# Refitting a helical minibinder to an alphaproteobacterial acetyltransferase

The surface covered by the binder was a mostly helical patch on an acetyltransferase from Alphaproteobacteria. It mixed leucine, valine and phenylalanine side chains with charged groups and a glutamine-bearing loop.

The target's sequence: MIMKFVLRNGNLNDIGALAACHFKCFVDAHQDILPQPLLDDFQLPQALKHWRSEFVAQAEDEDRGIFVLEAENNRIIGFANCGAAQAKSSNSLGQGEIFSLFVEADYQGFGLGKALMLAASRWLICRGLFSGGMWVVEDNGIGRRFCEDLGARNVARRRVTNKGYQITKIGLSWADFSEVAQLECEVPQWGTN

The starting binder, 63 residues long: SEEELIKELLELLKEMDPAEIAEFLSVIAEIAEHNKNFEEFLEELESIIEAYAFAIKKKRKRK

Predicted complex (target, then binder):
């Protein structure tokens, strides 16, 4: 195996590369499960605005864990974004939340998604956010299986109406993020510099 | 290489209608304002070109 990967904190200079990665992953994950008008709502301009907003919020002392995966050529091919769960609501999955986690399709199968989840879980624990999870579109079988294989439980279900379409999301939760944080990660090769 | 990037850009533009080109140019302008040097700009530009090419290819397969 000659592929080398780096997992690091994201920063303001990553906005363009993060937007490109996020857009590709969103399309790839949802193209067969969301109607086209909903897919059209998340294009590169929206992804850029999203990440600019996330890094502005982080700079204003909001507690946010943003992690990026780089492949060779310093290309961002995956990321995770986490923090405290939404403050208001009976819809909380716990204290912490993984807002998004993606690995580009060509890089799946190398344990990289697990590595991102371990990093997010450790970050959340360090902030005292011991329980929580993430919301996954119900028809996203790959995403649901990923979380369940790491020990998440299906604890909630909600419907969201968008442009007349109902989208169902499943709440996948860990009672204690240490369940993930203590797992071994078998990525073939980390970057050695 | 810069030559490969220019070729990719031309191929991408050939696949776009005027509205898609306008959006693409606005994205390029934003990353240009963001980056402090040309090398960093080119790295992000390559990522953006690849993402648009990916999206166009996926739309054609869904047909």
């Amino acid at each position: 195996m000659i592929m080398k990967f780096v997992l690091r904190n994201g920063n303001l200079n990553d906005i363009g590369a993060l937007a490109a990665c996020h857009f590709k992953c969103f399309v790839d994950a949802h193209q067969d499960i969301l109607p086209q008008p909903l897919l059209d709502d998340f294009q590169l301009p929206q992804a850029l605005k999203h990440w600019r907003s996330e890094f502005v919020a982080q700079a204003e002392d909001e507690d946010r864990g943003i992690f990026v995966l780089e492949a060779e050529n310093n290309r961002i091919i995956g990321f995770a974004n986490c923090g405290a769960a939404q403050a208001k609501s009976s819809n909380s999955l716990g204290q912490g939340e993984i807002f998004s986690l993606f690995v580009e399709a060509d890089y799946q199968g190398f344990g990289l998604g697990k590595a991102l989840m371990l990093a997010a879980s450790r970050w959340l624990i360090c902030r005292g956010l011991f329980s929580g999870g993430m919301w996954v579109v119900e028809d996203n079988g790959i995403g649901r299986r990923f979380c369940e294989d790491l020990g998440a439980r299906n604890v909630a279900r909600r419907r969201v109406t968008n442009k007349g379409y109902q989208i169902t999301k499943i709440g996948l939760s860990w009672a204690d993020f240490s369940e993930v944080a203590q797992l071994e990660c078998e990525v073939p090769q980390w970057g050695t510099n | 290489s810069e030559e490969e990037l220019i070729k990719e850009l031309l191929e991408l533009l050939k696949e776009m209608d005027p509205a898609e080109i306008a959006e693409f140019l606005s994205v390029i302008a934003e990353i240009a304002e963001h980056n402090k040097n040309f090398e960093e700009f080119l790295e992000e530009l390559e990522s953006i070109i690849e993402a648009y090419a990916f999206a166009i290819k996926k739309k054609r397969k869904r047909k």

The binder met this patch with its second and third helices. At each step, a script made a few swaps in the template, meaning the best design so far, which was replaced only when a variant improved on it. All structures and binding effects here, however plausible, were computed and not measured.

## Step 1: Glu30→Tyr/Ala51→Ser/Arg62→Phe

The binder's Glu30 formed a salt bridge with target Arg52, Ala51 nestled among target Ala20, Phe23, Lys24 and Leu44, and Arg62 hydrogen-bonded to target Gln31 and Gln36. The swaps were predicted to be strongly deleterious, and no reliable binding mode emerged. Losing polar links at two separate sites may have contributed.

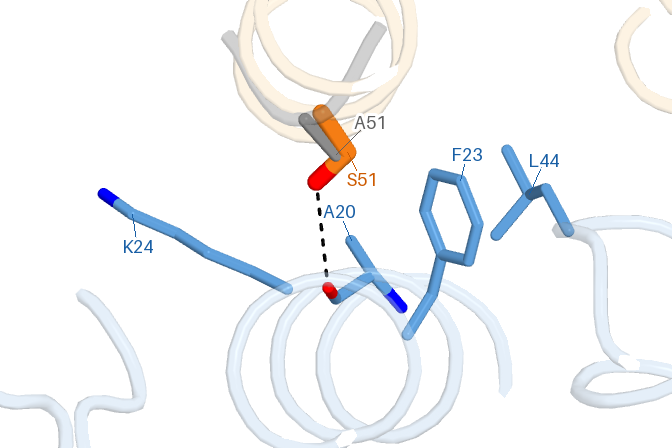
Ala51→Ser beside target Ala20, Phe23, Lys24 and Leu44, with the old side chain gray, the new one orange and the target's residues blue. These views use one predicted model apiece and draw its polar contacts as dashes; only those that persist from model to model count as bonds in the text.

## Step 2: Glu44→Asp/Ala51→Gly/Lys58→Ile

Alongside Ala51, this step changed Glu44, which hydrogen-bonded to the backbone of target Gly16 and Ala17, and Lys58, which paired with target Asp28. Binding was predicted to weaken sharply, with the binder's placement uncertain. Aspartate might have fallen short of that backbone, and glycine tends to destabilize helices.

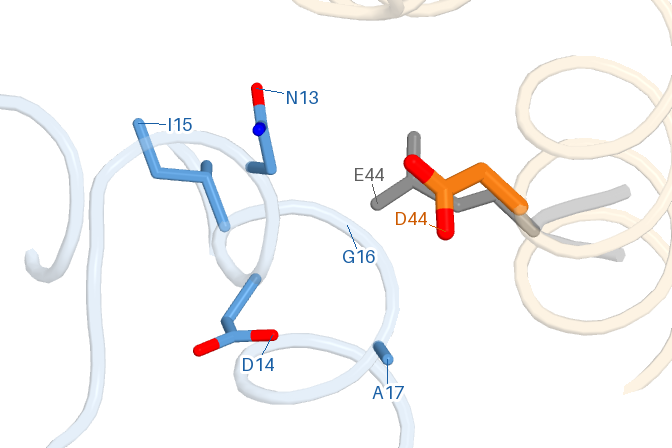
Glu44→Asp near target Asn13, Gly16 and Ala17.

## Step 3: Ala51→Phe/Phe54→Tyr

Phe54 lay across target Lys24, Val27 and Asp28, one helical turn from Ala51. Enlarging both binder residues was predicted to be highly deleterious. No dependable complex formed in the model, perhaps because the space around position 51 could not hold a ring.

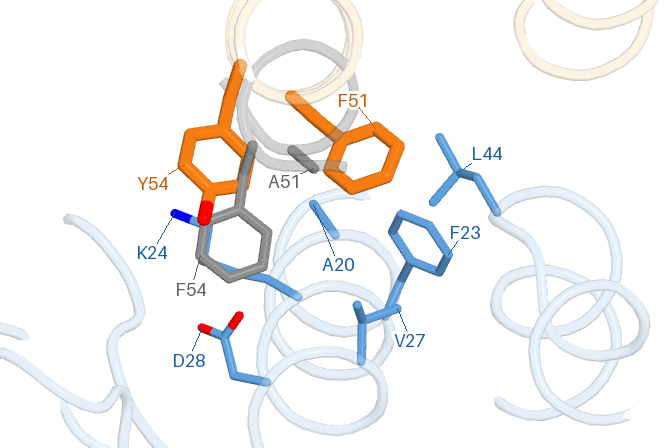
Ala51→Phe/Phe54→Tyr against target Ala20, Phe23, Lys24 and Asp28.

## Step 4: Ile48→Leu/Glu50→Lys/Arg62→His

Ile48 touched target Leu44, Glu50 made salt bridges to target Lys24 and Arg75, and Arg62 reached the Gln31 loop. The prediction was for much weaker binding, without a settled pose. Lysine at position 50 would have faced two positive charges, one plausible cause.

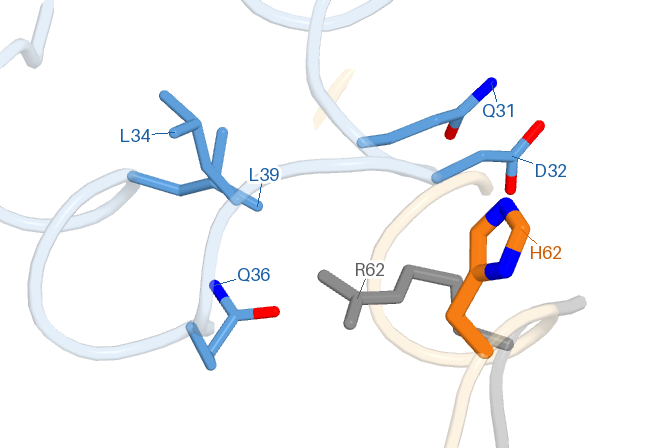
Arg62→His near target Gln31, Leu34 and Gln36.

## Step 5: Glu50→Asp/Ala51→Ile/Arg62→Gln

These swaps shortened two polar anchors, Glu50 and Arg62, and enlarged Ala51 beside target Ala20. Together they were predicted to be severely deleterious. The docking was unresolved, so lost reach and added bulk both remained possible explanations.

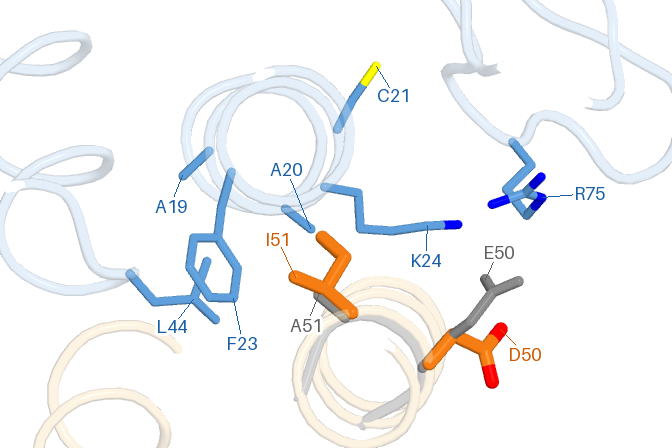
Glu50→Asp/Ala51→Ile, overlaid on the template's pose, near target Ala20, Lys24 and Arg75.

## Step 6: Glu50→Met/Tyr52→Phe/Lys58→Gly

Tyr52 rested on target Leu44, while Glu50 and Lys58 supplied the third helix's salt bridges. This combination was predicted to weaken binding greatly and gave no trustworthy pose. Removing both charges while putting glycine in the helix may have been too costly.

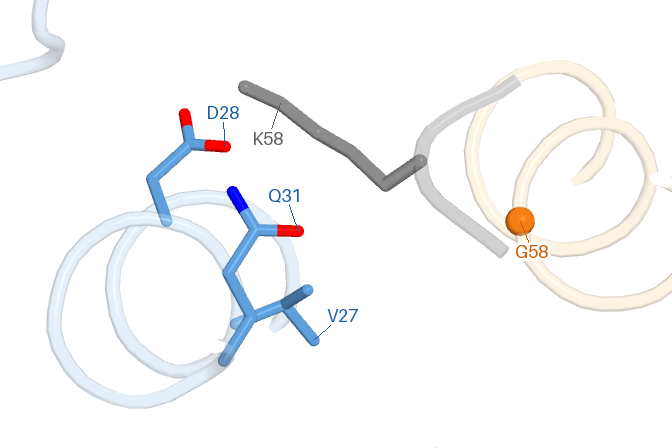
Lys58→Gly beside target Val27, Asp28 and Gln31.

## Step 7: Glu23→Val/Ala51→Leu/Lys58→Tyr

Glu23 leaned on target Pro45, Ala51 faced Ala20 and its neighbors, and Lys58 lay along target Val27 and Gln31. A large deleterious effect was predicted, with no clear docking. Crowding at position 51 was again a suspect, though smaller or more polar replacements had fared no better.

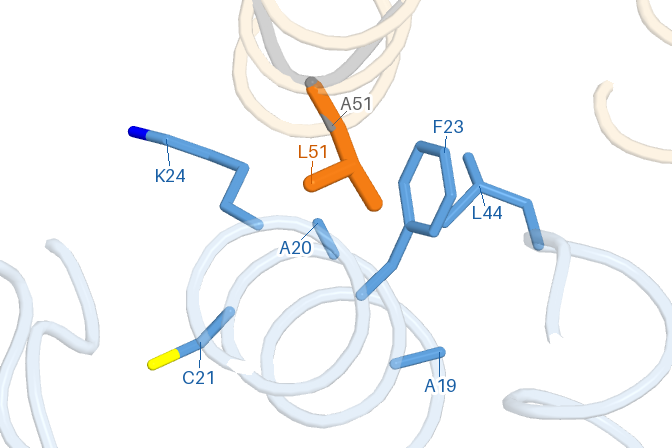
Ala51→Leu, overlaid on the template's pose, among target Ala20, Phe23, Lys24 and Leu44.

## Step 8: Leu10→Ala/Phe54→His

Leu10, in the first helix, had no persistent target contact, whereas Phe54 covered target Lys24, Val27 and Asp28. The pair was predicted to strengthen binding greatly and became the template.

His54 gave up target Val27 but stayed against Lys24 and Asp28 and gained a hydrogen bond to Asp28. Elsewhere, the binder's Glu44 lost its bond to Ala17. A compact polar ring probably suited these charged neighbors, although an indirect contribution from Ala10 could not be excluded.

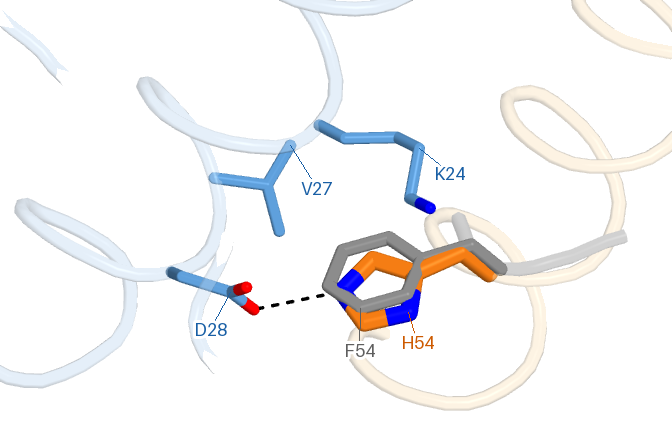
Phe54→His beside target Lys24, Val27 and Asp28.

## Step 9: Glu44→Val/His54→Tyr

Glu44 hydrogen-bonded to the backbone of target Gly16, and His54 to target Asp28. Replacing both was predicted to be deleterious.

Tyr54 kept the bond to Asp28, and the binder's Lys59 picked up target Gln36, but Val44 could only rest against Gly16. The missing backbone bond was a likely cause, though tyrosine's larger ring may also have mattered.

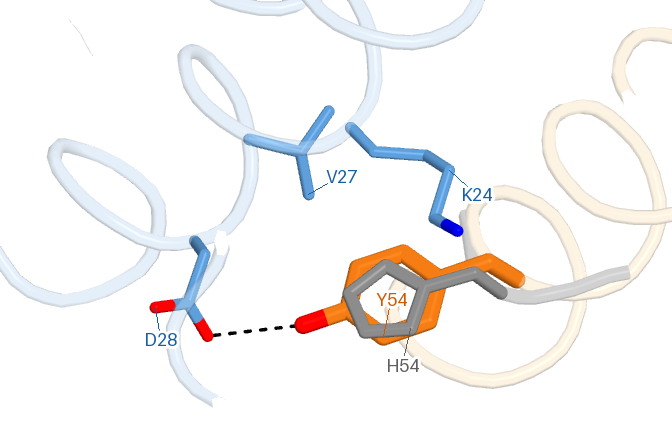
His54→Tyr beside target Lys24, Val27 and Asp28.

## Step 10: Glu44→Tyr/Arg62→Trp

Glu44 held target Gly16, while Arg62 now bonded to the backbone of target Gln31 and Leu34. Aromatics at both sites were predicted to weaken binding drastically, leaving the pose undetermined. Presumably the rigid rings could not reproduce those backbone bonds.

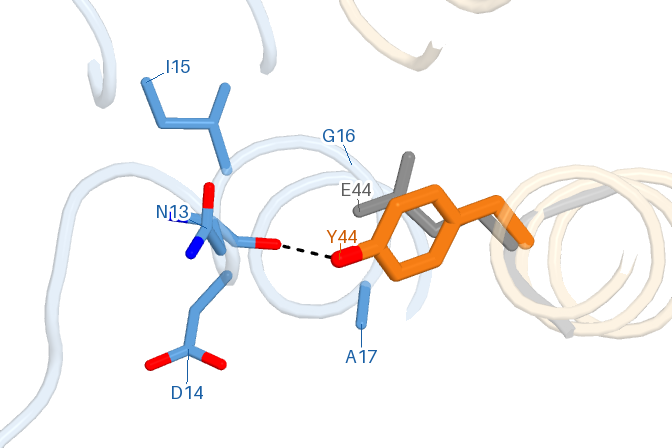
Glu44→Tyr near target Asn13, Gly16 and Ala17.

## Step 11: Val27→Ala/Ser47→Ala/Arg62→Lys

The binder's Val27 sat against target Leu44, Pro45 and Leu48, Ser47 grazed target Ala20, and Arg62 gripped the loop. The predicted effect was strongly deleterious, with no convincing complex. Alanine at 27 offered less hydrophobic surface, and lysine lacked arginine's forked array of hydrogen-bond donors; either could have hurt.

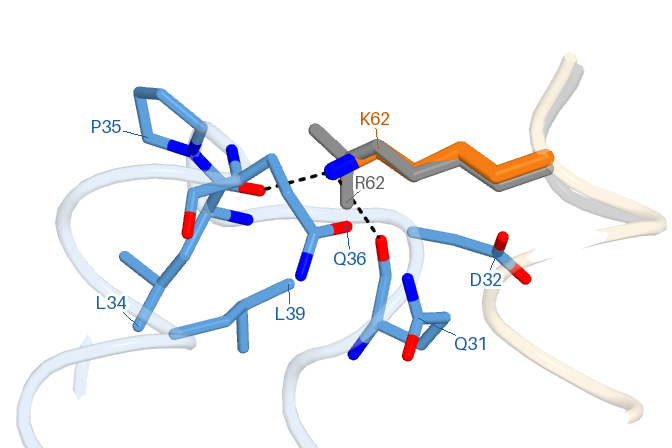
Arg62→Lys near target Gln31, Leu34 and Gln36.

## Step 12: Ala51→Tyr/His54→Ser

Ala51 touched target Ala20 and Lys24, and His54 bonded to target Asp28. Far weaker binding was predicted, and the binder could not be placed reliably. Tyrosine may have crowded the interface, while serine was probably too short to replace histidine.

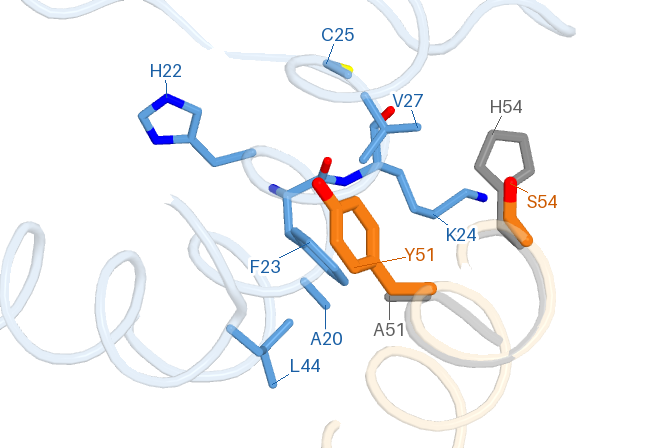
Ala51→Tyr/His54→Ser, overlaid on the template's pose, near target Ala20, Phe23 and Lys24.

## Step 13: Lys7→Gln/Glu40→Lys/Glu43→Gln

Neither Lys7 nor Glu40 had a lasting target contact, and Glu43 only brushed target Asn73. The trio was predicted to be beneficial and was carried forward.

Lys40 made a hydrogen bond to the backbone of target Asn13, though Glu44 lost its bond to Gly16. Gln7 and Gln43 added no contacts. The new bond, or less negative charge near target Asp14, might have explained the gain.

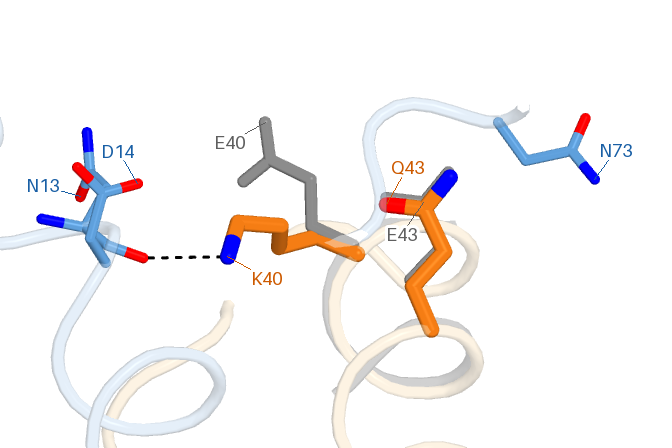
Glu40→Lys/Glu43→Gln near target Asn13, Asp14 and Asn73.

## Step 14: Ser47→Ala/Ala55→Val/Lys58→Thr

Ser47 skimmed target Ala20 and Arg75, Ala55 touched target Phe23, and Lys58 paired with target Asp28. These swaps were predicted to strengthen binding, and they joined the template.

Val55 reached both Phe23 and Val27 of the target. Thr58 kept contact with Val27 and Gln31 but gave up the salt bridge, and the binder's Glu44 regained both backbone bonds. Fuller hydrophobic packing, perhaps helped by helix-favoring Ala47, apparently outweighed the lost ion pair.

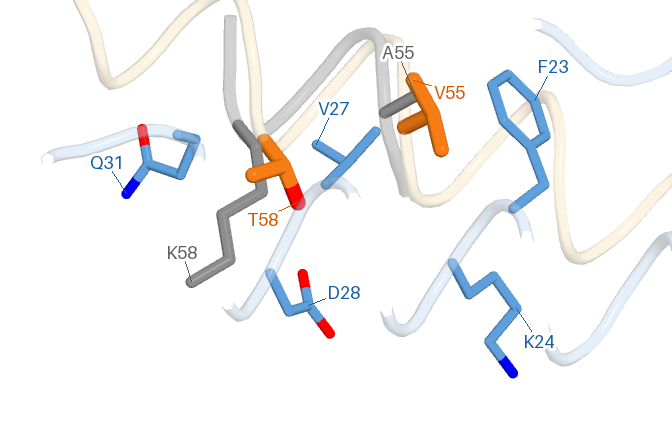
Ala55→Val/Lys58→Thr against target Phe23, Val27, Asp28 and Gln31.

## Step 15: Glu3→Asp/Ile48→Met/Thr58→Lys

Glu3 had no regular target partner, Ile48 touched target Leu44, and Thr58 met target Val27 and Gln31. The set was predicted to be deleterious.

Met48 additionally reached target Gly16 and Leu48, and Lys58 restored the Asp28 bridge while losing Val27. However, the binder's Ala51 lost target Lys24, and Lys59 lost target Leu39, suggesting a shifted helix.

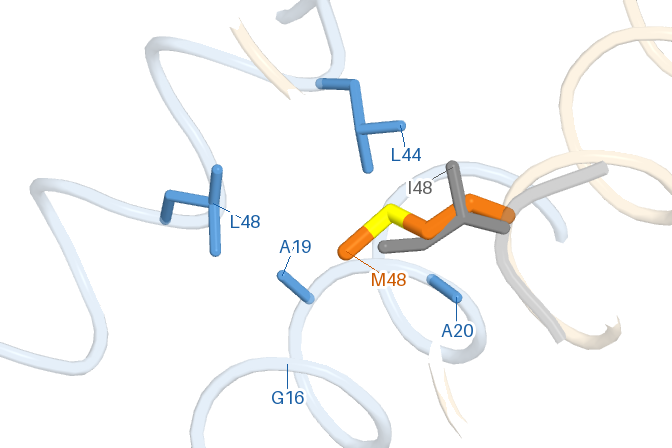
Ile48→Met near target Gly16, Leu44 and Leu48.

## Step 16: Glu23→Phe/Glu30→Phe/Val55→Trp

Glu23 touched target Pro45, Glu30 paired with target Arg52, and Val55 sat on target Phe23 and Val27. Three aromatics here were predicted to weaken binding severely, and no credible pose remained. Tryptophan may have overfilled a site that had accepted alanine and valine, and the Arg52 bridge was no longer possible.

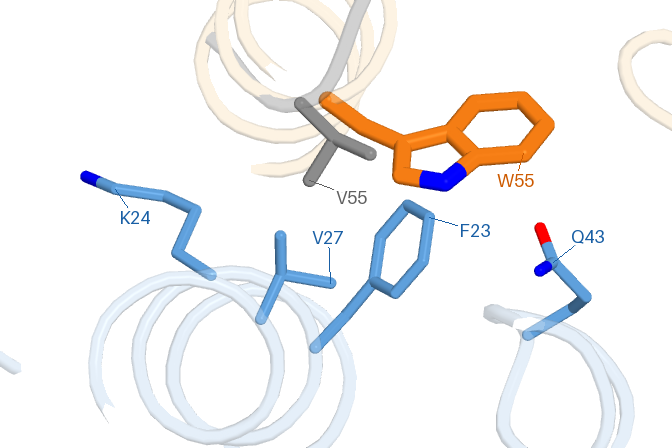
Val55→Trp, overlaid on the template's pose, beside target Phe23, Lys24 and Val27.

## Step 17: Glu3→Asp/Ile48→Met

This step revisited noncontacting Glu3 and Ile48, the partner of target Leu44, while leaving Thr58 alone. Binding was again predicted to weaken, so the loss in step 15 had not required Lys58.

Met48 made the same extra contacts, but the binder's Glu44 lost its bond to Ala17 and Lys59 again left Leu39. The longer, more flexible methionine was the likelier culprit, though it was never tested without Asp3.

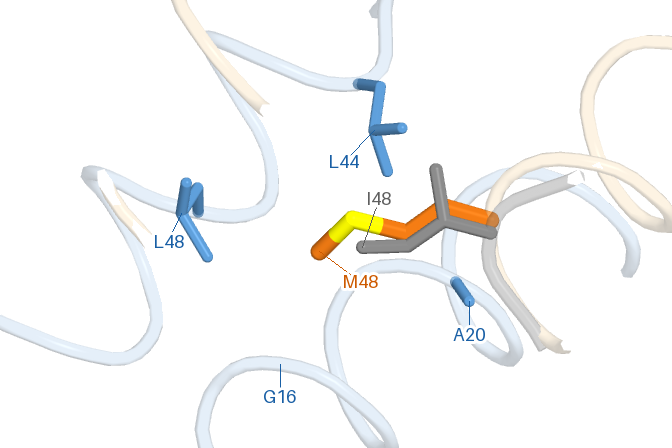
Ile48→Met among target Gly16, Ala20, Leu44 and Leu48.

## Step 18: Glu23→Asn/Val27→Ser/His54→Phe

The binder's Glu23 touched target Pro45, its Val27 covered target Leu44, Pro45 and Leu48, and His54 bonded to target Asp28. Changing all three was predicted to be deleterious.

Asn23 gained a hydrogen bond to target Gln43, but Ser27 retained only Leu44, and Phe54 could not bond to Asp28. Those losses probably outweighed the one gain.

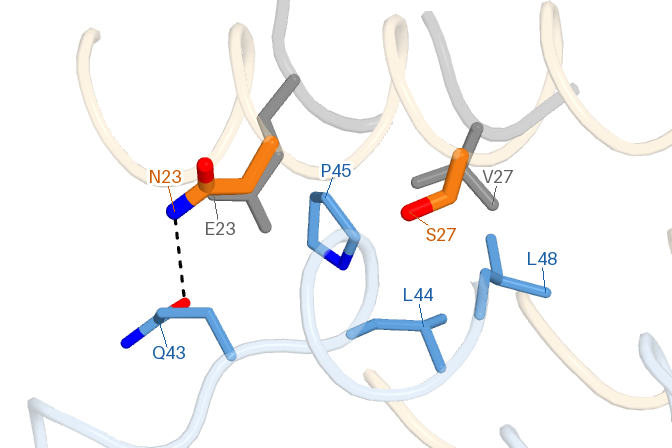
Glu23→Asn/Val27→Ser near target Gln43, Leu44, Pro45 and Leu48.

## What this target wants from a binder

The best design came from step 14 and carried Lys7→Gln/Leu10→Ala/Glu40→Lys/Glu43→Gln/Ser47→Ala/Phe54→His/Ala55→Val/Lys58→Thr. It had a confidently modelled interface and was predicted to bind far more strongly than the starting design.

Its sequence: SEEELIQELAELLKEMDPAEIAEFLSVIAEIAEHNKNFEKFLQELEAIIEAYAHVIKTKRKRK

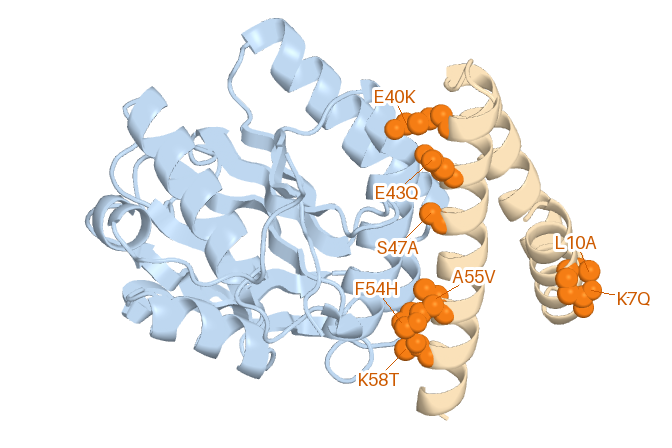
The final complex, with the target pale blue, the binder pale orange and side chains that differ from the start as orange spheres.

Because swaps always came in groups, each positional preference remained an inference. In the middle of the interface, the predictions favored modest hydrophobic side chains: binder Val27 and Ile48 against target Leu44, Ala51 against Ala20, and Val55 against Phe23 and Val27. The binder's Tyr52 also covered Phe23 and Leu44, with compact Thr58 over target Val27 and Gln31.

Around that center, they favored polar groups with the right reach. Binder His54 bonded to target Asp28, Glu44 to the Gly16 and Ala17 backbone, and Arg62 to the Gln31 loop and Gln36. Binder Glu30, Glu50 and Lys59 paired with target Arg52, Lys24 and Asp40, respectively, while Lys40 lay against Asn13.

The predictions argued against replacing Ala51 or Arg62, since every variant that did so lost its defined pose. They also disfavored combinations that removed Glu30, Glu44 or Glu50, shrank the binder's Val27, or put methionine at 48 or tryptophan at 55.